# Substitutions in a minibinder against a DUF6915 domain-containing protein

The target was a DUF6915 domain-containing protein.

Target sequence: MSNSFYHAQSSARKWGGVPEDYIAIHEWIDASKAHFGDARHRALRHHTEGCWEAERVFGLTITVKKKRSGVEVRVPVREIAEQHVFEDLGYIPSLADWLRNMELKTWMGGKVKSTVSRADVLKGNSD

Starting binder sequence: DQILISLFPRGEGGAYYVLDAYYIRDSGSVYERSWRLERKDPRLPEKVLEKIREFLEEVRRLNQ

A model of the two together, with the target as the first chain:
Amino acid sequence: MSNSFYHAQSSARKWGGVPEDYIAIHEWIDASKAHFGDARHRALRHHTEGCWEAERVFGLTITVKKKRSGVEVRVPVREIAEQHVFEDLGYIPSLADWLRNMELKTWMGGKVKSTVSRADVLKGNSD
Amino acid sequence: DQILISLFPRGEGGAYYVLDAYYIRDSGSVYERSWRLERKDPRLPEKVLEKIREFLEEVRRLNQ
């Protein structure tokens, strides 16, 4: 079982500092748990694209202080996020990898009708 | 200034690696390169080292 604090502890062991330096990033990656009752929640952020988005939310780097030396180091946010995904899945899928087996539905087709009727919807559903 | 190197399996089933290399200045600016490397390549260790050496030379030129 993974949780945000486990990942924050792991980050601190790898790059220094304390779990509190990292916890916001890991909680953000796992925030999708609020929407799903199983591991499929990870399809929302546990992928390459989610790791890139972490940079947009938290910046390119965070600064942590190494406990023993007191030296400040910068840690790439994308690396923190990628380590989280790797720890959960054993590899880093792309978003496309998650979606590959998603059932294709008519409404996903990207066509917008200016007027939509019940008959139009029923005609488009030819299963 | 810092250099960070990582290698993570990517793609469906972890079929390939991406080698990431970062040069991070104290200012917060980041110079980065990435390479895709085939997981089953028998020369993978040599190719990783070749890319790291190339990256370090790029960093050296940036500091001239």

All structures and changes in binding described here were computed, and none was checked by experiment.

## Design 1: F8I

The interaction made by the F8I variant was predicted to lose strength against the parent sequence, here the starting binder. Phe8, on the binder's first strand, lay against target Glu82, Gln83, Phe86 and Ile92. Isoleucine kept only Glu82 and Ile92, probably because its short, branched side chain could not span the helix surface that the ring had covered.

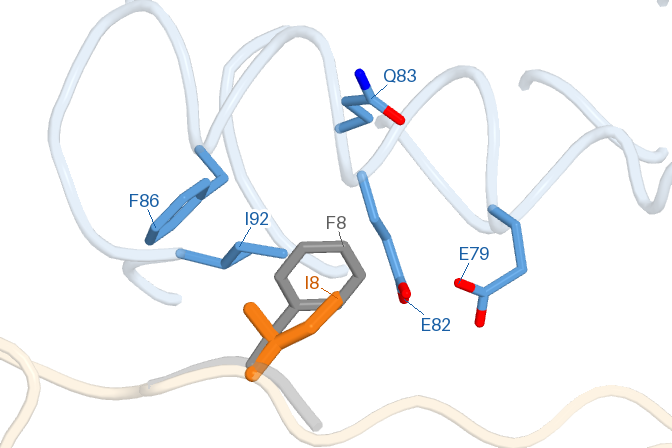
F8I with the old side chain in gray, the new one in orange, and target Glu82, Gln83, Phe86 and Ile92 in blue. The close-ups each come from a single predicted structure, whose polar contacts are dashed; only those that persist from model to model count as bonds in the text.

## Design 2: G11L

When G11L was applied, contact with the target was expected to weaken sharply. Binder Gly11, in the loop after the first strand, made a backbone-to-backbone hydrogen bond with target Ile92. The variant could not be placed reliably, so its contacts were unknown. Glycine takes little room and allows unusual backbone angles, and either property may have enabled that close approach.

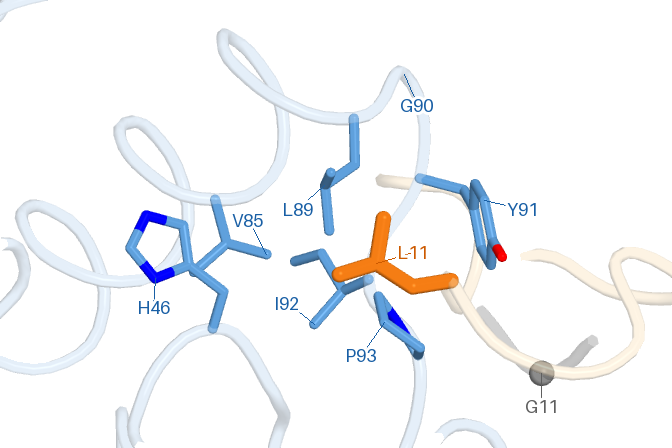
G11L laid onto the parent's pose, near target Gly90, Tyr91, Ile92 and Pro93.

## Design 3: F8H

With F8H, the modelled complex seemed more loosely bound. Histidine hydrogen-bonded to target Glu82 and still touched Ile92, but lost Gln83 and Phe86. Elsewhere, binder Arg10 picked up target Thr48. These gains apparently did not repay the loss of phenylalanine's broader packing.

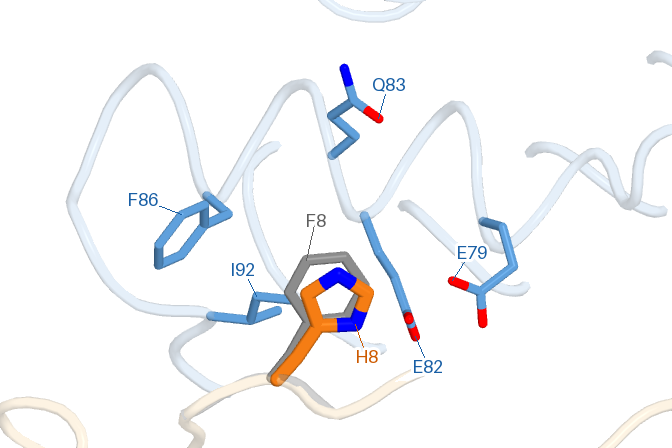
F8H beside target Glu82, Gln83, Phe86 and Ile92.

## Design 4: E12D

Swapped into the parent sequence, E12D severely impaired predicted binding. Glu12, in the binder's loop, formed a salt bridge with target Arg100 and a backbone hydrogen bond to Asp97, despite sharing that residue's negative charge. No trustworthy pose emerged for the variant. The shorter aspartate might have held its charge awkwardly near target Asp97 or altered the loop's shape.

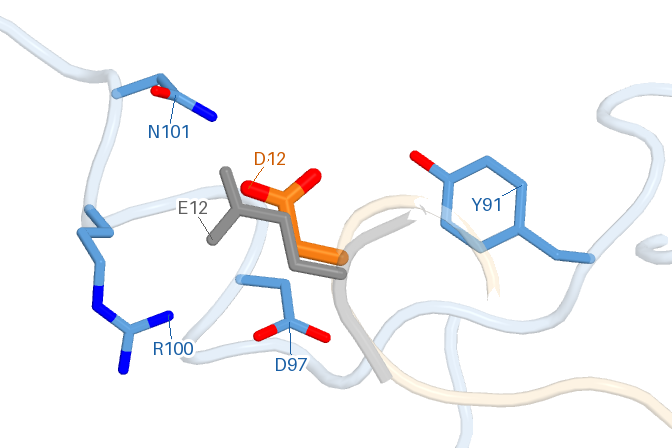
E12D beside target Asp97, Arg100 and Asn101.

## Design 5: G11R

With G11R in place, the binder was predicted to fall far short of the parent sequence. The bound arrangement was uncertain, and with it the fate of the backbone bond to target Ile92. Since a charged side chain fared like a hydrophobic one, bulk or backbone geometry seemed a likelier cause than polarity.

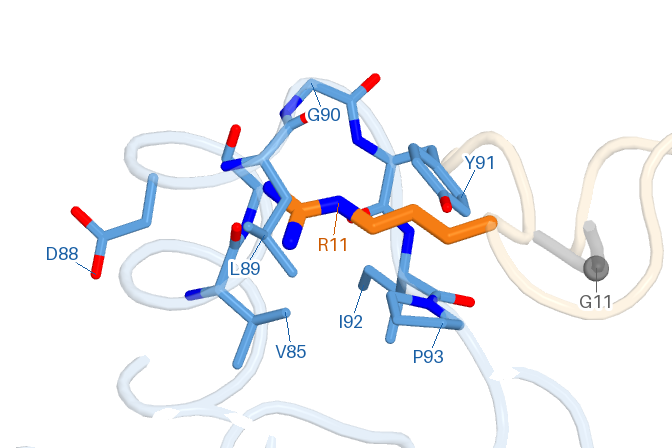
G11R laid onto the parent's pose, near target Asp88, Gly90, Tyr91 and Ile92.

## Design 6: Q2R

The Q2R variant's computed interaction lost strength against the parent sequence. Gln2, early in the binder's first strand, rested on target Val73 and Arg74 and hydrogen-bonded to the Arg74 backbone. Arginine preserved the bond but lost the packing. Bringing another positive charge toward target Arg74 may have been unfavorable.

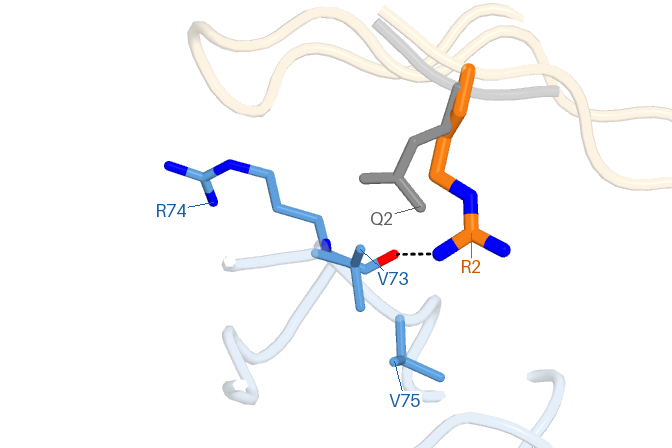
Q2R beside target Val73, Arg74 and Val75.

## Design 7: F8S

When F8S was applied, the hold on the target was predicted to weaken. Serine only grazed target Glu82 and Ile92 and did not reach Gln83 or Phe86. Binder Arg10 again gained contact with target Thr48, but this seemingly could not replace the missing ring.

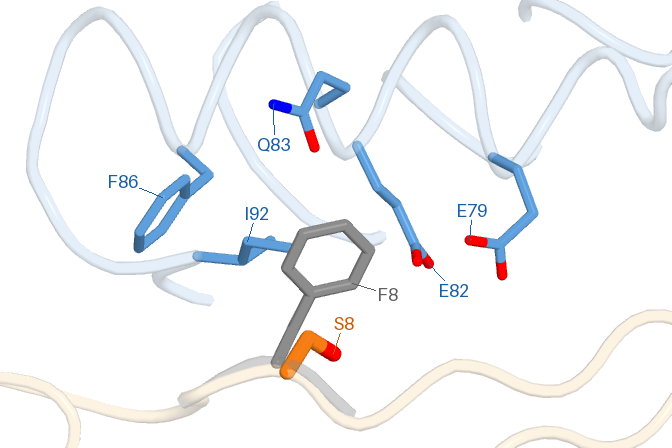
F8S beside target Glu82, Gln83, Phe86 and Ile92.

## Design 8: R10Q

With R10Q, the complex seemed far more loosely bound in the prediction. Arg10, on the binder's first strand, made a salt bridge with target Glu82 and leaned on Ile92. The variant had no dependable pose. Glutamine may have been too small to serve both the polar and the hydrophobic partner.

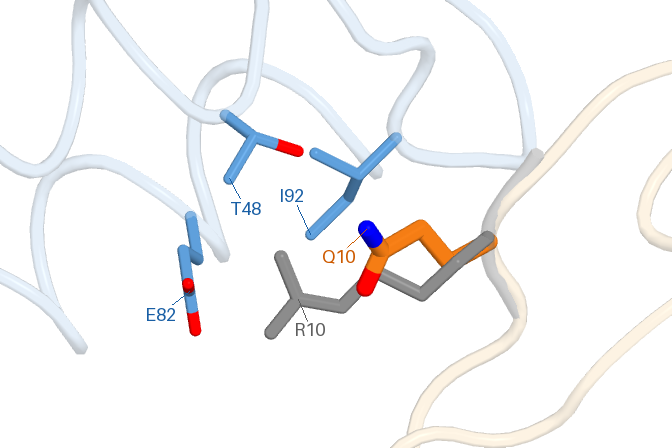
R10Q laid onto the parent's pose, near target Thr48, Glu82 and Ile92.

## Design 9: D20R

Swapped into the parent sequence, D20R boosted predicted binding. Asp20, on the binder's second strand, had sat close to the negative charges of target Glu79 and Glu82. Arginine formed salt bridges with both.

Turning repulsion into attraction probably outweighed the costs: the arginine lay near target Arg78, binder Leu4 lost contact with target Glu79, and binder Val30 lost target Leu60. This was the first substitution kept, and the variant became the parent sequence.

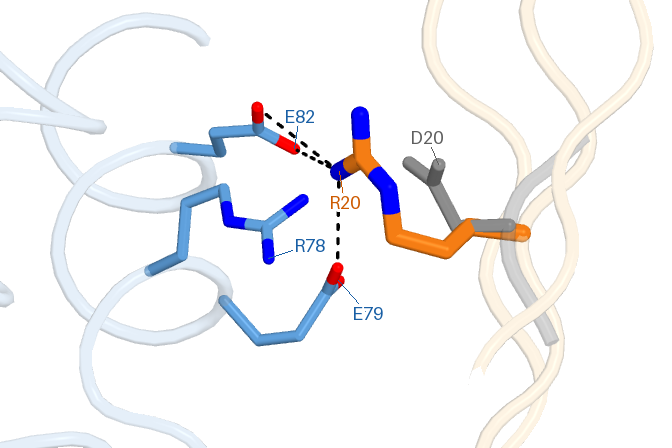
D20R beside target Arg78, Glu79 and Glu82.

## Design 10: L4Y

With L4Y in place, the binder was predicted to outbind the parent sequence. Leu4, on the binder's first strand, had touched only target Pro76. Tyrosine spread across Trp15, Arg74, Val75 and Pro76 and hydrogen-bonded to the Arg74 backbone. A broad ring with a polar tip appeared to suit this mix of hydrophobic surface and accessible backbone.

Binder Ile24 also gained target Thr61, and binder Val30 regained target Leu60, while binder Gln2 stopped packing against target Arg74. L4Y was carried forward with D20R.

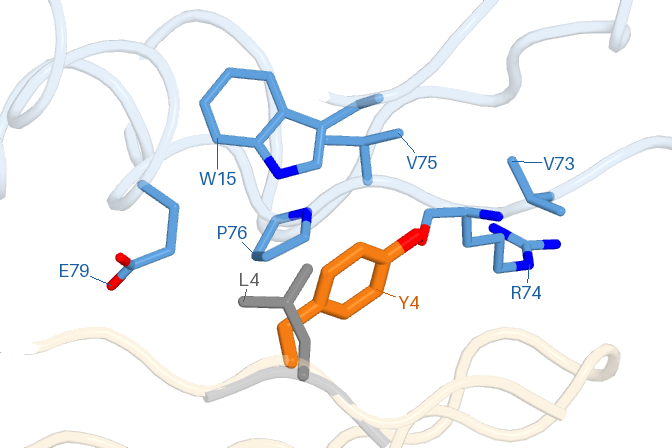
L4Y beside target Trp15, Arg74, Val75 and Pro76.

## Design 11: Y22K

The interaction made by the Y22K variant lost much of its predicted strength against the parent sequence. Tyr22, on the binder's second strand, covered target Pro76 and Glu79 and hydrogen-bonded to Glu79. Lysine might have paired with that glutamate, but no reliable bound structure was obtained. A flexible chain was presumably a poor replacement for the flat ring and its hydroxyl.

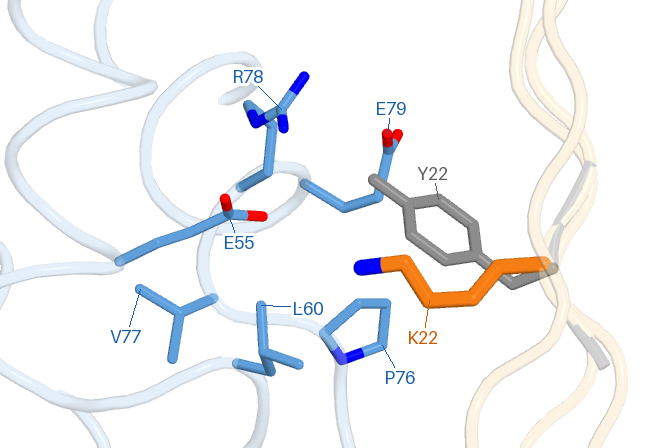
Y22K laid onto the parent's pose, near target Pro76, Arg78 and Glu79.

## Design 12: F8V

When F8V was applied, binding was expected to weaken. Valine retained only target Ile92, giving up Glu82, Gln83 and Phe86. As with isoleucine, hydrophobic character without reach appeared insufficient.

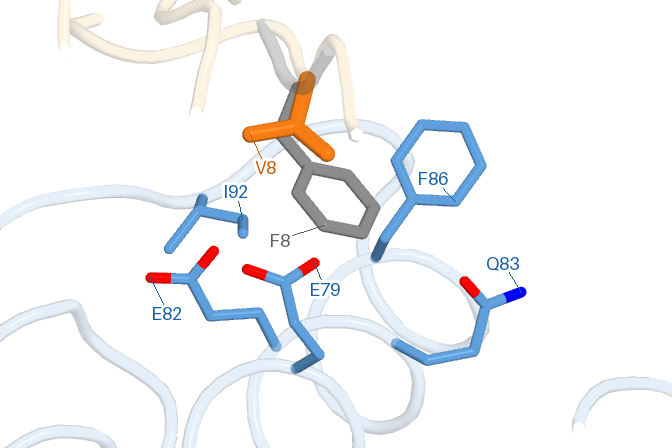
F8V beside target Glu82, Gln83, Phe86 and Ile92.

## Design 13: Q2I

With Q2I, the modelled complex seemed about as tightly bound as before. Isoleucine lost glutamine's contact with target Val73 and its hydrogen bond to the Arg74 backbone, and merely brushed Arg74. Meanwhile, binder Arg10 switched from packing against target Thr48 to hydrogen-bonding with it. The glutamine's contacts thus looked dispensable in this parent sequence, although Q2I was not kept.

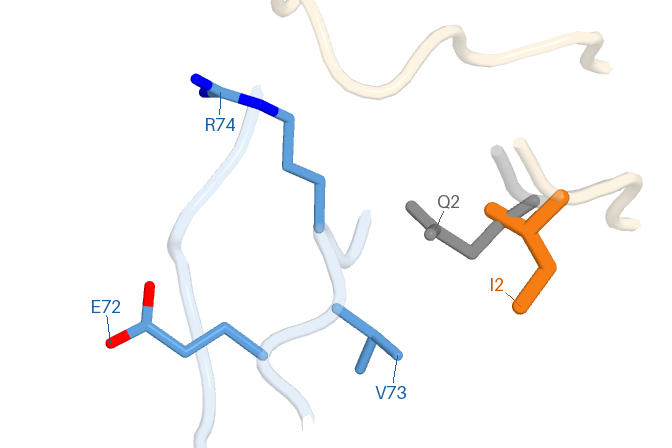
Q2I beside target Glu72, Val73 and Arg74.

## Design 14: R10Y

Introduced into the parent sequence, R10Y improved computed binding. Binder Arg10 had lain against target Thr48 and Ile92 while forming its salt bridge with Glu82. Tyrosine kept Thr48 and Ile92, and both packed against Glu82 and hydrogen-bonded to it.

Read alongside R10Q, this suggested that the position needed size and a far-reaching hydrogen-bond donor more than a positive charge. R10Y joined the parent sequence.

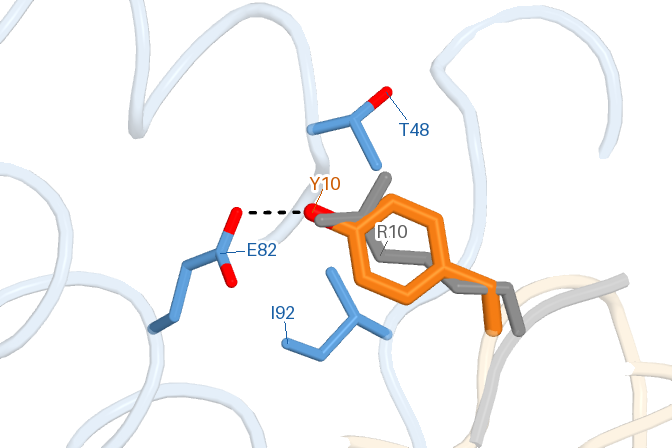
R10Y beside target Thr48, Glu82 and Ile92.

## Design 15: E12F

With E12F in place, the binder was predicted to roughly match the parent sequence. By then, binder Glu12 rested on target Asp97 and no longer bridged to Arg100. Phenylalanine kept the backbone bond and packing with Asp97, removed the charge repulsion and added contact with Arg100. The contacts did not explain why no gain followed, and Glu12 stayed.

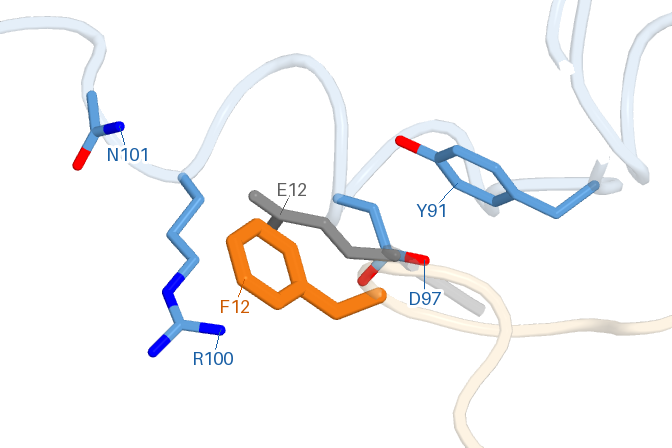
E12F beside target Asp97, Arg100 and Asn101.

## Design 16: F8K

The F8K variant's interaction kept about the same predicted strength as the parent sequence. Lysine lost target Gln83 and Phe86, but still lay along Glu82 and Ile92 and formed salt bridges with Glu79 and Glu82. Charge pairing, which the other replacements here lacked, probably compensated for the lost ring. Binder Phe8 was retained.

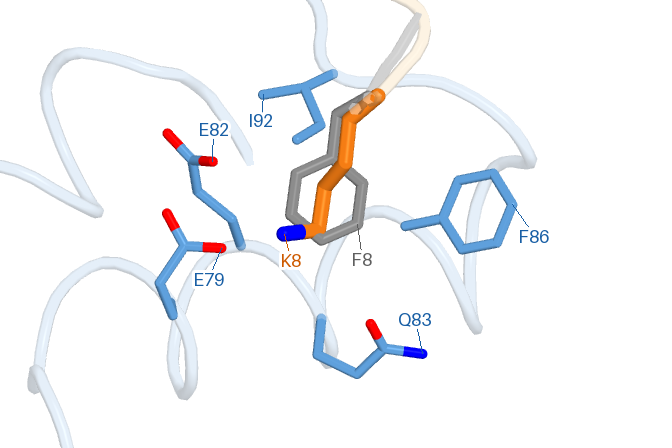
F8K beside target Glu79, Glu82, Phe86 and Ile92.

## The final sequence: L4Y/R10Y/D20R

The best design was L4Y/R10Y/D20R. It was predicted to bind far better than the starting binder, and its interface was modelled with confidence.

Final binder sequence: DQIYISLFPYGEGGAYYVLRAYYIRDSGSVYERSWRLERKDPRLPEKVLEKIREFLEEVRRLNQ

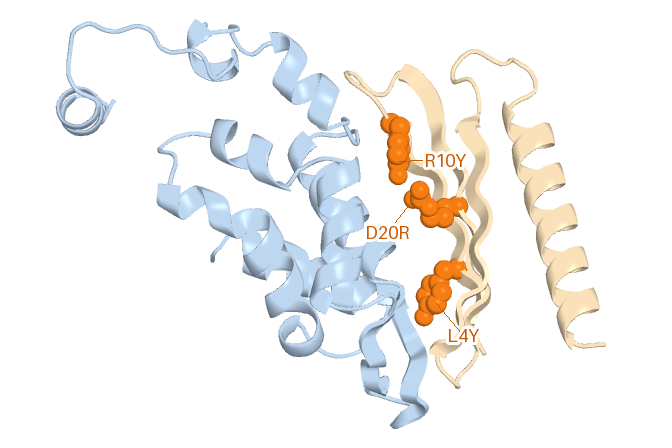
The whole final complex, with the target in pale blue, the binder in pale orange and the L4Y/R10Y/D20R side chains as orange spheres.

## What this target wants from a binder

The predictions favored a positive charge facing target Glu79 and Glu82, with aromatic rings around it. Arginine at binder position 20 supplied the charge, keeping its Glu82 salt bridge in the final model. Tyrosines at binder positions 4, 10 and 22 each combined packing with a hydrogen bond, to the target's Arg74 backbone, Glu82 and Glu79 respectively. Position 8 did best with phenylalanine reaching target Phe86, or lysine reaching the glutamates.

The models also favored keeping binder Gly11, which, like the untested Pro9, paired with the backbone of target Ile92. Binder position 2 tolerated isoleucine and position 12 tolerated phenylalanine, neither with a clear gain.

The binder residues to avoid, by these predictions, were bulky ones at position 11, glutamine at 10, aspartate at 12 and lysine at 22, all of which brought large losses. Shorter side chains at 8, arginine at 2 and an acid at 20 were also disfavored.